The target was a DUF4189 domain-containing protein from Cognatishimia, and the sequence used may be a single domain of it.

Target sequence: MRLNSAIISLIAFAFFAATPAYSGQCGYKECWGAIGLSRTGDTVVSISHWSEARAFKAAQENCGWNCAEMRTFKNACASIAQGKNGSWTWAKGRDRKDAEQIAHRLCSNQSHACKTLVSACSR

Starting binder, a 122-residue nanobody: QVQLVESGGGSVQPGGSLRLSCVVSGYTFSSLSFGWFRQVPGKGLEWVSGIFRGGSITYYADSVKGRFTISQDNAKNTVYLQMNSLKPEDTAMYYCAAGDFPFPDKRIYDYWGKGTQVTVSS

Predicted starting complex, target first:
Amino acid sequence: MRLNSAIISLIAFAFFAATPAYSGQCGYKECWGAIGLSRTGDTVVSISHWSEARAFKAAQENCGWNCAEMRTFKNACASIAQGKNGSWTWAKGRDRKDAEQIAHRLCSNQSHACKTLVSACSR
Amino acid sequence: QVQLVESGGGSVQPGGSLRLSCVVSGYTFSSLSFGWFRQVPGKGLEWVSGIFRGGSITYYADSVKGRFTISQDNAKNTVYLQMNSLKPEDTAMYYCAAGDFPFPDKRIYDYWGKGTQVTVSS
Repeated sequence: MRLNSAIISLIAFAFFAATPAYSGQCGYKECWGAIGLSRTGDTVVSISHWSEARAFKAAQENCGWNCAEMRTFKNACASIAQGKNGSWTWAKGRDRKDAEQIAHRLCSNQSHACKTLVSACSR
Repeated sequence: QVQLVESGGGSVQPGGSLRLSCVVSGYTFSSLSFGWFRQVPGKGLEWVSGIFRGGSITYYADSVKGRFTISQDNAKNTVYLQMNSLKPEDTAMYYCAAGDFPFPDKRIYDYWGKGTQVTVSS
């Protein structure tokens, strides 16, 4: 005797709940994010918020009163770069690579040995 | 040129209320965050409250939480500090400041008013 179809049906329904996990598609017309540095040198990021205020608040909660520098962006990628002399720059771009390249170029105008500290996309 | 002009200070008895105003000119008001600071003569500046641009997010020092309310009227380019249940230790010169963020660090505020005096005494 076979209980032929019940197992197959349960397996098929189990995986349909998985939604695509790729970021950059946040479901809002304006997808706000925030990117920043703490006084202790830690980076902070928030993405996929429906307003600038929410993006700012979410990022600020990650560093509390140690937040030193913050920037907000929408429907874009953002990056922070820092050089050996400690100076840092930030930029927005259409994708992660674009934002990183622009921030690195700006950093190279002020310092040497620039490195990307953080980048994130909210779109 | 950004200018900030405070008003509304004065003398009041303990338990009383005052509302300070800070009228802002010379810049796009909606692009600035604001803070209120206070100073007792001979002491350093103390951050009191901050408001993120647009007005929906506010912050307070522990010493004033529940008694003071920061707000803004975007149509009037004005920031307010409503001060209730005033105590003698609230006596200070109060300053409005503007910058990119409403954090307690005074160094991130680019523009400052000249201050308005608040005196709380019996």

The site on the target comprised a helical face (Glu52, Ala53, Phe56, Lys57, Gln60), loop residues (Arg39, Trp65, Cys67, Ala68) and a strand (Glu69, Met70, Arg71, Thr72). Numbering is sequential along each chain and follows no antibody scheme. All structures and binding outcomes here were predicted, and none was measured.

Step 1 applied I57L+F101V to the starting design. The binder's Ile57, in CDR2, had rested against target Ala53 and Lys57, and its Phe101, in CDR3, against target Phe56 and Met70. Predicted binding was improved, and this became the best design so far. Leu57 kept the same partners, while Val101 reached only Phe56. Binder Tyr59 lost its packing and hydrogen bond with target Gln60, and binder Asp105 its salt bridge with target Arg39. These losses did not explain the gain, and neither change could be credited alone.

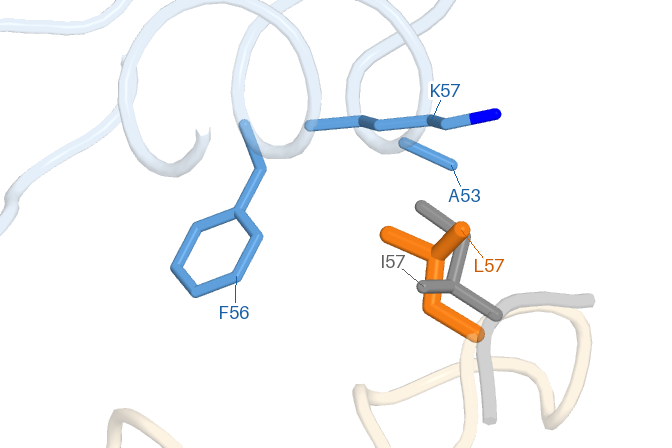
I57L beside target Ala53, Phe56 and Lys57, with the old side chain gray, the new one orange and target residues blue. Here and below, any dashes link polar atoms that lie close in one sampled model; only those that persist from model to model count as bonds in the text.

Step 2 tried R53Y+D105Y. Arg53 in CDR2 had formed a salt bridge with target Glu52, whereas Asp105 in CDR3 by now had no steady partner. The pair was strongly disfavored by the calculation and was dropped. No reliable binding pose emerged. Tyrosine carries no positive charge, so loss of the salt bridge was a plausible cause.

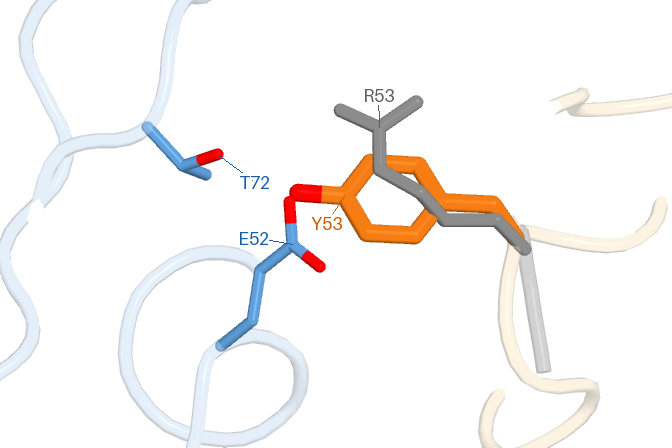
R53Y overlaid on the earlier pose, near target Glu52 and Thr72.

In step 3, L57R replaced the binder leucine that lay against Ala53 and Lys57 of the target helix. Predicted binding was much weaker, so leucine stayed. The model could not place the variant with confidence. Arginine probably suited this spot poorly because it brought a long, positive side chain to a small nonpolar patch beside a lysine.

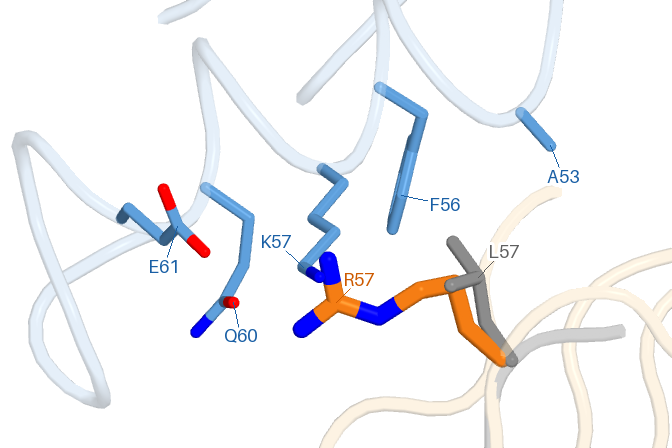
L57R overlaid on the earlier pose, with target Ala53, Phe56, Lys57, Gln60 and Glu61.

Step 4 was F52Y+P104T. Phe52 in CDR2 had covered target Glu52, Ala53 and Phe56, and Pro104 in CDR3 had leaned on target Trp65. By the model, the variant was far less likely to bind, and it was set aside. It had no dependable pose. The added hydroxyl may have been hard to bury against the helix, or removing proline may have loosened CDR3.

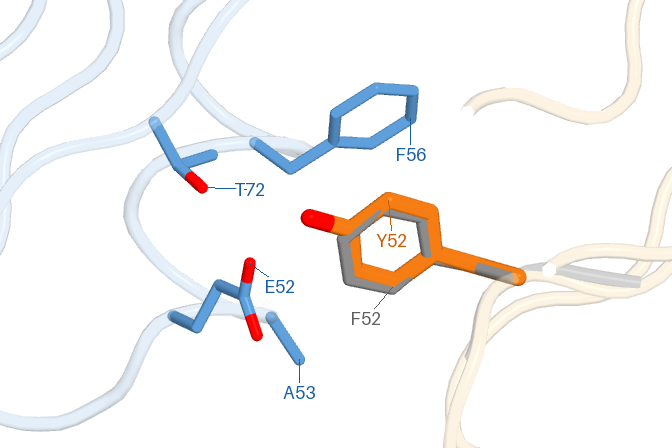
F52Y overlaid on the earlier pose, among target Glu52, Ala53, Phe56 and Thr72.

Step 5, R53N+D100K, altered two charged binder residues. Arg53 had paired with target Glu52, and Asp100 in CDR3 with target Arg71. The combination was computed to be highly unfavorable and was not kept. No convincing complex was predicted. A likely reason was that both salt bridges were removed, with lysine also setting a positive charge near Arg71.

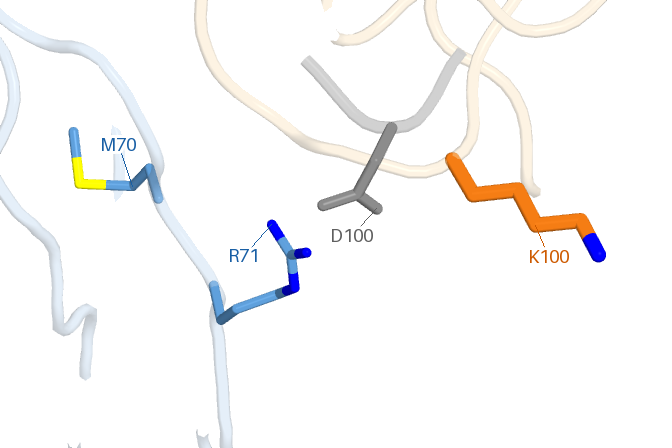
D100K overlaid on the earlier pose, next to target Met70 and Arg71.

Step 6 introduced G54D+K106P. Neither Gly54 in CDR2 nor Lys106 in CDR3 had touched the target consistently. Predicted binding was reduced, and both changes were discarded. The pose became uncertain, and contacts offered no explanation. Removing a glycine and adding a proline both restrict the backbone, so either loop may have changed shape.

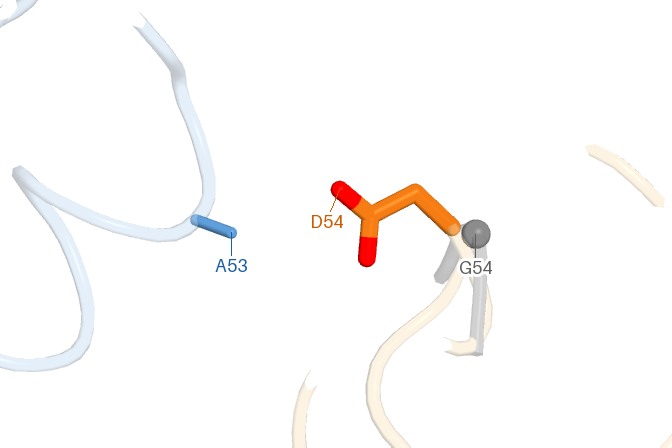
G54D close to target Ala53.

In step 7, R53K+F103V changed the binder arginine that paired with target Glu52 and the CDR3 phenylalanine that spanned target Phe56, Gln60, Trp65, Cys67 and Met70. Predicted binding was essentially unchanged, and the best design so far stood. Lys53 preserved the salt bridge, suggesting that either positive residue could serve there. Val103 touched target Phe56, Trp65 and Ala68. Binder Arg107 gained a salt bridge to target Glu69, perhaps offset by binder Asp100 and Asp105 approaching the like charges of target Glu52 and Glu69, respectively.

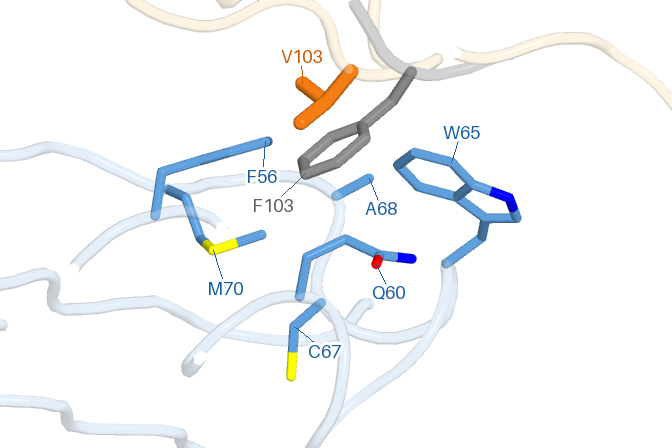
F103V among target Phe56, Gln60, Trp65, Cys67, Ala68 and Met70.

Step 8, F103Y, added a hydroxyl to that same binder ring, which lay between the target's helix and its Trp65 loop. The calculation showed no clear preference, so phenylalanine was retained. Tyr103 made a hydrogen bond to the backbone of target Cys67 and exchanged contact with Met70 for Ala68. The new bond may only have repaid the cost of taking the hydroxyl out of water.

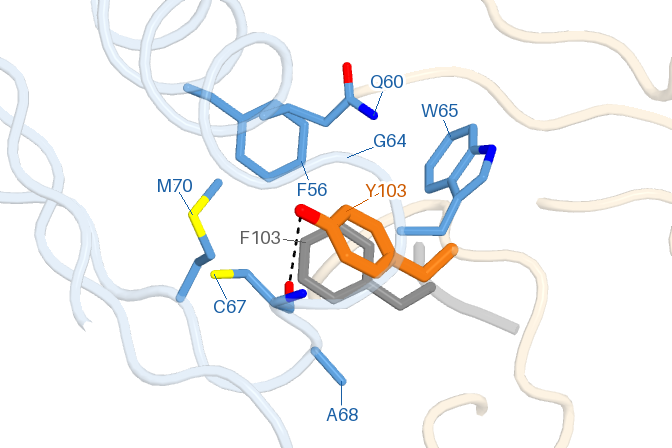
F103Y with target Phe56, Gln60, Trp65, Cys67, Ala68 and Met70.

Step 9 tested F52L+Y59G in CDR2. Phe52 had sat against target Glu52, Ala53 and Phe56, and Tyr59 against target Trp65. Predicted binding was sharply reduced, and the variant was dropped. The model found no trustworthy placement. Removing two aromatic rings probably stripped away too much packing surface, though their shares could not be separated.

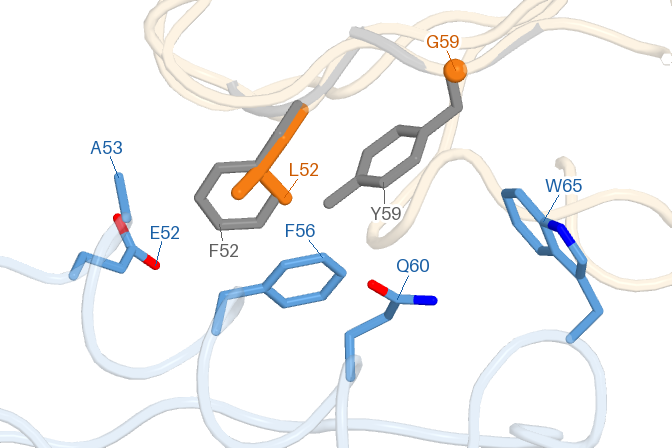
F52L+Y59G overlaid on the earlier pose, with target Glu52, Ala53, Phe56, Gln60 and Trp65.

In step 10, D105W put a large aromatic residue in place of a binder aspartate that had no steady target contact. The change was computed to be roughly neutral and was not carried forward. Trp105 lay against target Arg39, Cys67 and Ala68, so extra packing at this position apparently brought little net benefit.

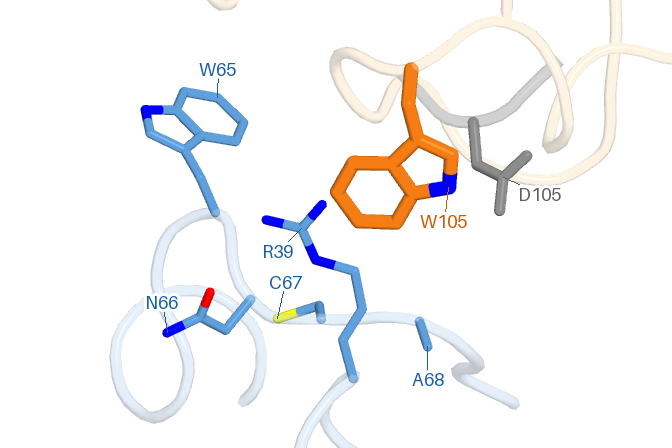
D105W beside target Arg39, Trp65, Asn66, Cys67 and Ala68.

Step 11 was L57G+Y59Q. The binder's Leu57 had contacted target Ala53 and Lys57, and its Tyr59 target Trp65. The calculation strongly disfavored the pair, and both earlier residues stayed. No pose could be assigned with confidence. Glycine has no side chain to cover the helix, and glutamine is a more polar, flexible partner for tryptophan, so either change could have undermined CDR2 packing.

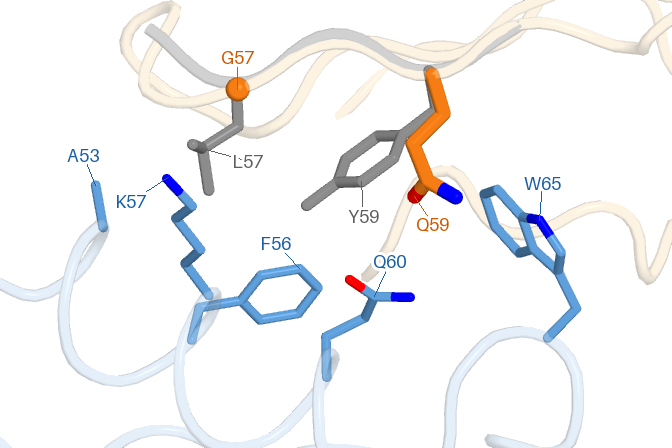
L57G+Y59Q overlaid on the earlier pose, with target Ala53, Phe56, Lys57, Gln60 and Trp65.

Step 12 made D100T+P104V in CDR3, where Asp100 had formed a salt bridge with target Arg71 and Pro104 had touched target Trp65. Predicted binding was far weaker, and neither change was kept. The binder's placement was unresolved. As in steps 4 and 5, losing the proline's rigidity or the aspartate's charge may have been responsible, but neither was tested alone.

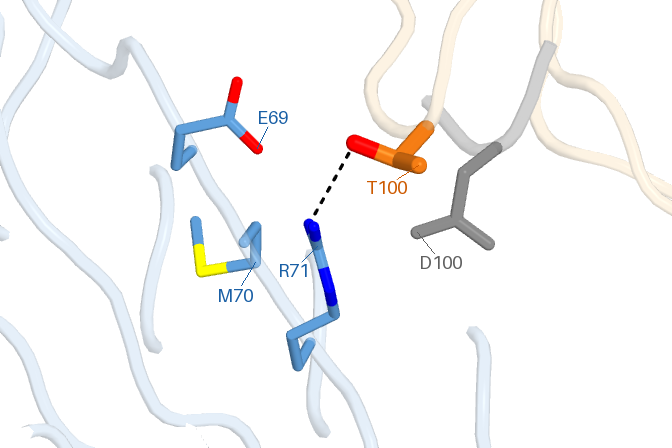
D100T near target Glu69, Met70 and Arg71.

In step 13, F52Y+V101S added two hydroxyls to the binder. Phe52 and Val101 had both touched target Phe56, with Phe52 also reaching target Glu52 and Ala53. The variant was less likely to bind, by the model, and was set aside. It lacked a reliable pose. This second setback involving Tyr52 suggested a preference for phenylalanine, although another change accompanied it both times.

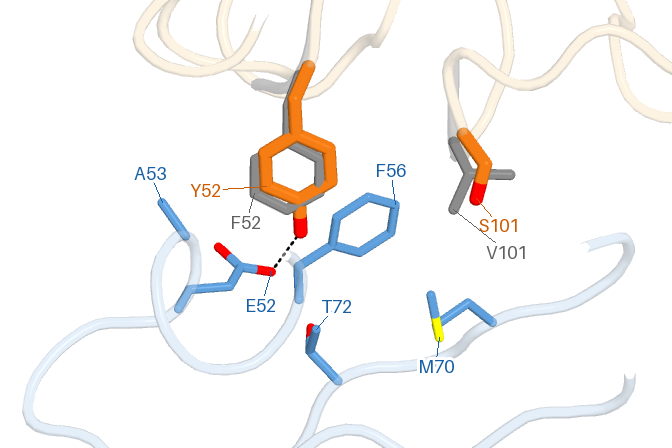
F52Y+V101S with target Glu52, Ala53, Phe56, Met70 and Thr72.

Step 14 tried V101Y+F103N in CDR3. Val101 had touched only target Phe56, while Phe103 had reached target Phe56, Gln60, Trp65, Cys67 and Met70. The pair was computed to be favorable and gave the new best design so far. Tyr101 lay against target Phe56, Glu69 and Met70 and made hydrogen bonds to the backbone of Ala68 and Glu69. Asn103 made one to the backbone of target Cys67. Binder Leu57 gained contact with target Phe56, and binder Asp105 regained its salt bridge to target Arg39, though binder Arg107 also approached that positive charge. Together, the changes probably kept an aromatic ring against Phe56 and Met70 while satisfying exposed backbone groups.

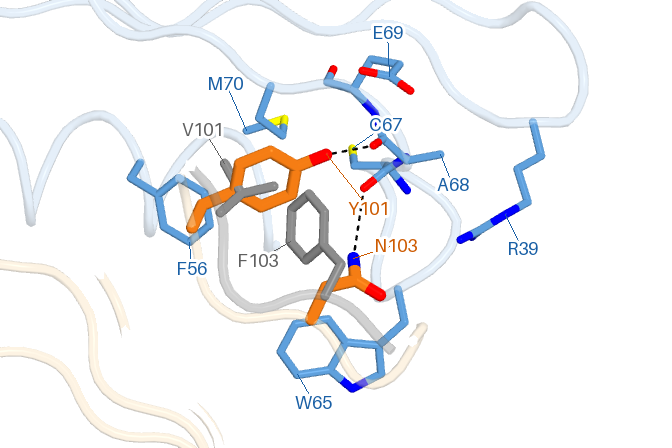
V101Y+F103N with target Arg39, Phe56, Trp65, Cys67, Ala68, Glu69 and Met70.

Step 15 applied Y101F+P104K to that design. Binder Tyr101 had combined ring packing with hydrogen bonds to the target backbone, and Pro104 had rested on target Trp65. Predicted binding stayed about the same, and the pair was not adopted. Phe101 touched target Phe56 and Cys67 through Met70, Lys104 still met Trp65, and binder Tyr59 lost a contact with Phe56. This suggested that the ring at 101 mattered more than its hydroxyl, and that proline at 104 was not essential in this design.

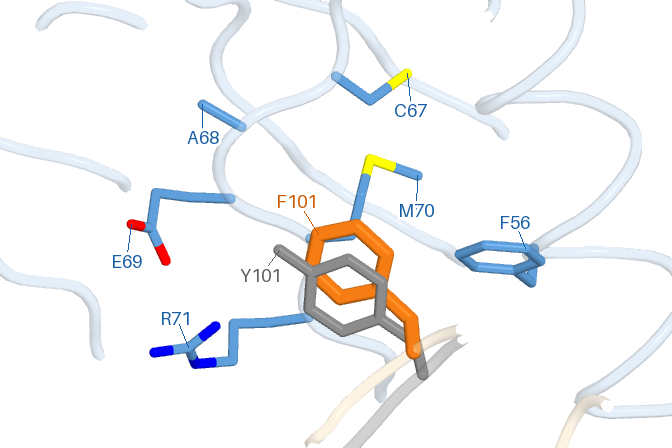
Y101F beside target Phe56 and Cys67 through Arg71.

In step 16, I108L replaced a CDR3 isoleucine that had only grazed target Ala68. Predicted binding was stronger, and the change entered the best design so far. Leu108 made fuller contact with Ala68. Binder Tyr101 gave up its hydrogen bonds to target Ala68 and Glu69, gained packing against Arg71, and bonded to both the backbone and side chain of Thr72. Binder Leu57 lost touch with target Phe56. Moving the side chain's branch farther from the backbone probably gave a closer fit to alanine and let CDR3 settle differently along the strand.

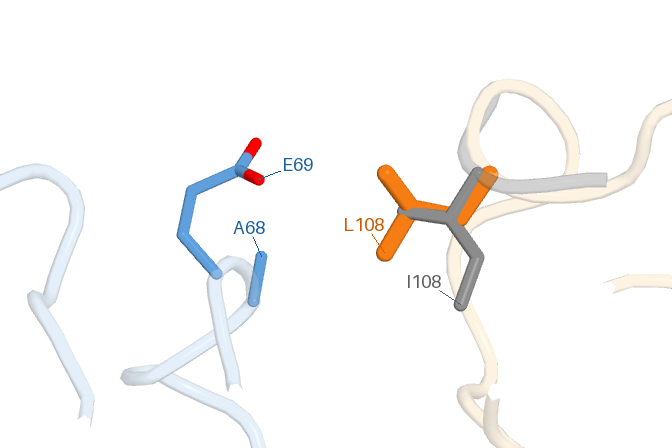
I108L next to target Ala68 and Glu69.

Step 17 was G54D+P102V. Binder Gly54 had no consistent partner, and Pro102 in CDR3 had pressed against target Phe56. The pair was computed to be very unfavorable and was discarded. Asp54 merely brushed target Ala53, and Val102 contacted target Trp65 instead of Phe56. Proline may have held CDR3 against the helix, though Asp54, also present in step 6, could have contributed to the loss.

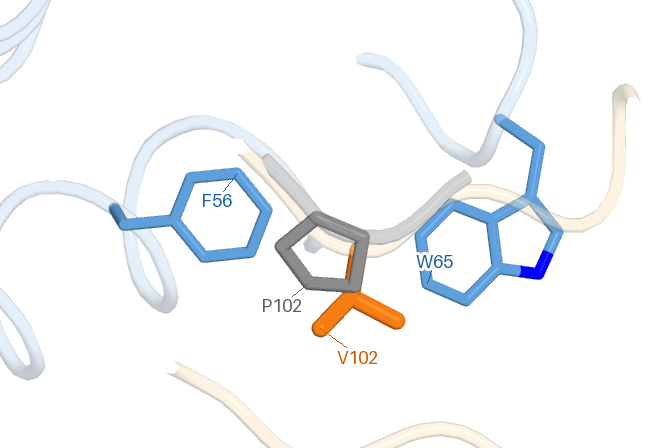
P102V with target Phe56 and Trp65.

Step 18 tested R53Y+L108F. The binder's Arg53 had paired with target Glu52, and its Leu108 had sat against target Ala68. Predicted binding was greatly reduced, and the changes were not kept. No credible pose was found. As in steps 2 and 5, losing the positive charge at 53 was a likely cause, and phenylalanine may also have been too bulky at 108.

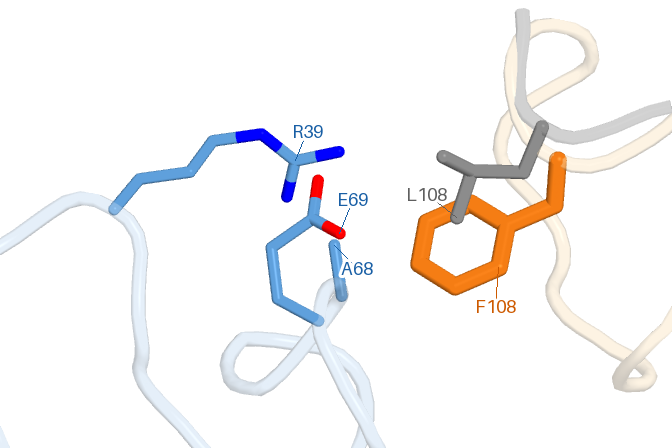
L108F overlaid on the earlier pose, near target Arg39, Ala68 and Glu69.

The best design overall came from step 16 and differed from the start by I57L+F101Y+F103N+I108L. Its predicted binding was much stronger than that of the starting nanobody, and its interface was modelled with moderate confidence.

Final sequence: QVQLVESGGGSVQPGGSLRLSCVVSGYTFSSLSFGWFRQVPGKGLEWVSGIFRGGSLTYYADSVKGRFTISQDNAKNTVYLQMNSLKPEDTAMYYCAAGDYPNPDKRLYDYWGKGTQVTVSS

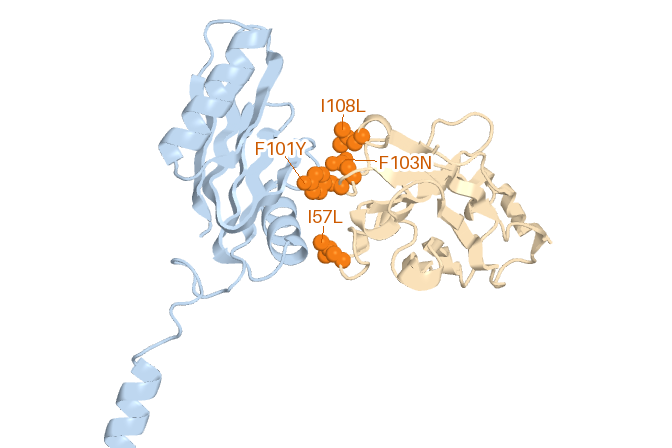
The whole final complex, with the target pale blue, the binder pale orange and side chains that differ from the start as orange spheres.

Overall, the predictions favored a binder that covered the target's Phe56 and Trp65. In the final design, binder Phe52, Tyr59, Tyr101 and Pro102 surrounded Phe56, while framework Trp47 joined Tyr59, Asn103 and Pro104 at Trp65. In CDR2, the favored pattern was phenylalanine at 52, arginine or lysine at 53 opposite target Glu52, an aliphatic residue such as leucine at 57, and tyrosine at 59. In CDR3, it was an aromatic ring at 101 reaching the target strand, combined with asparagine at 103, and leucine at 108 against target Ala68. Of the gains, only that last one was isolated by a single change.

Binder position 103 tolerated several side chains, and added bulk at 105 brought no predicted gain. The clearest thing to avoid was arginine at 57. The calculation also disfavored every variant that removed the positive charge at 53, put aspartate at 54, or replaced binder Phe52, Tyr59, Asp100 or Pro102, as well as those with threonine or valine at 104. Those changes all came in pairs, so their individual costs remained uncertain.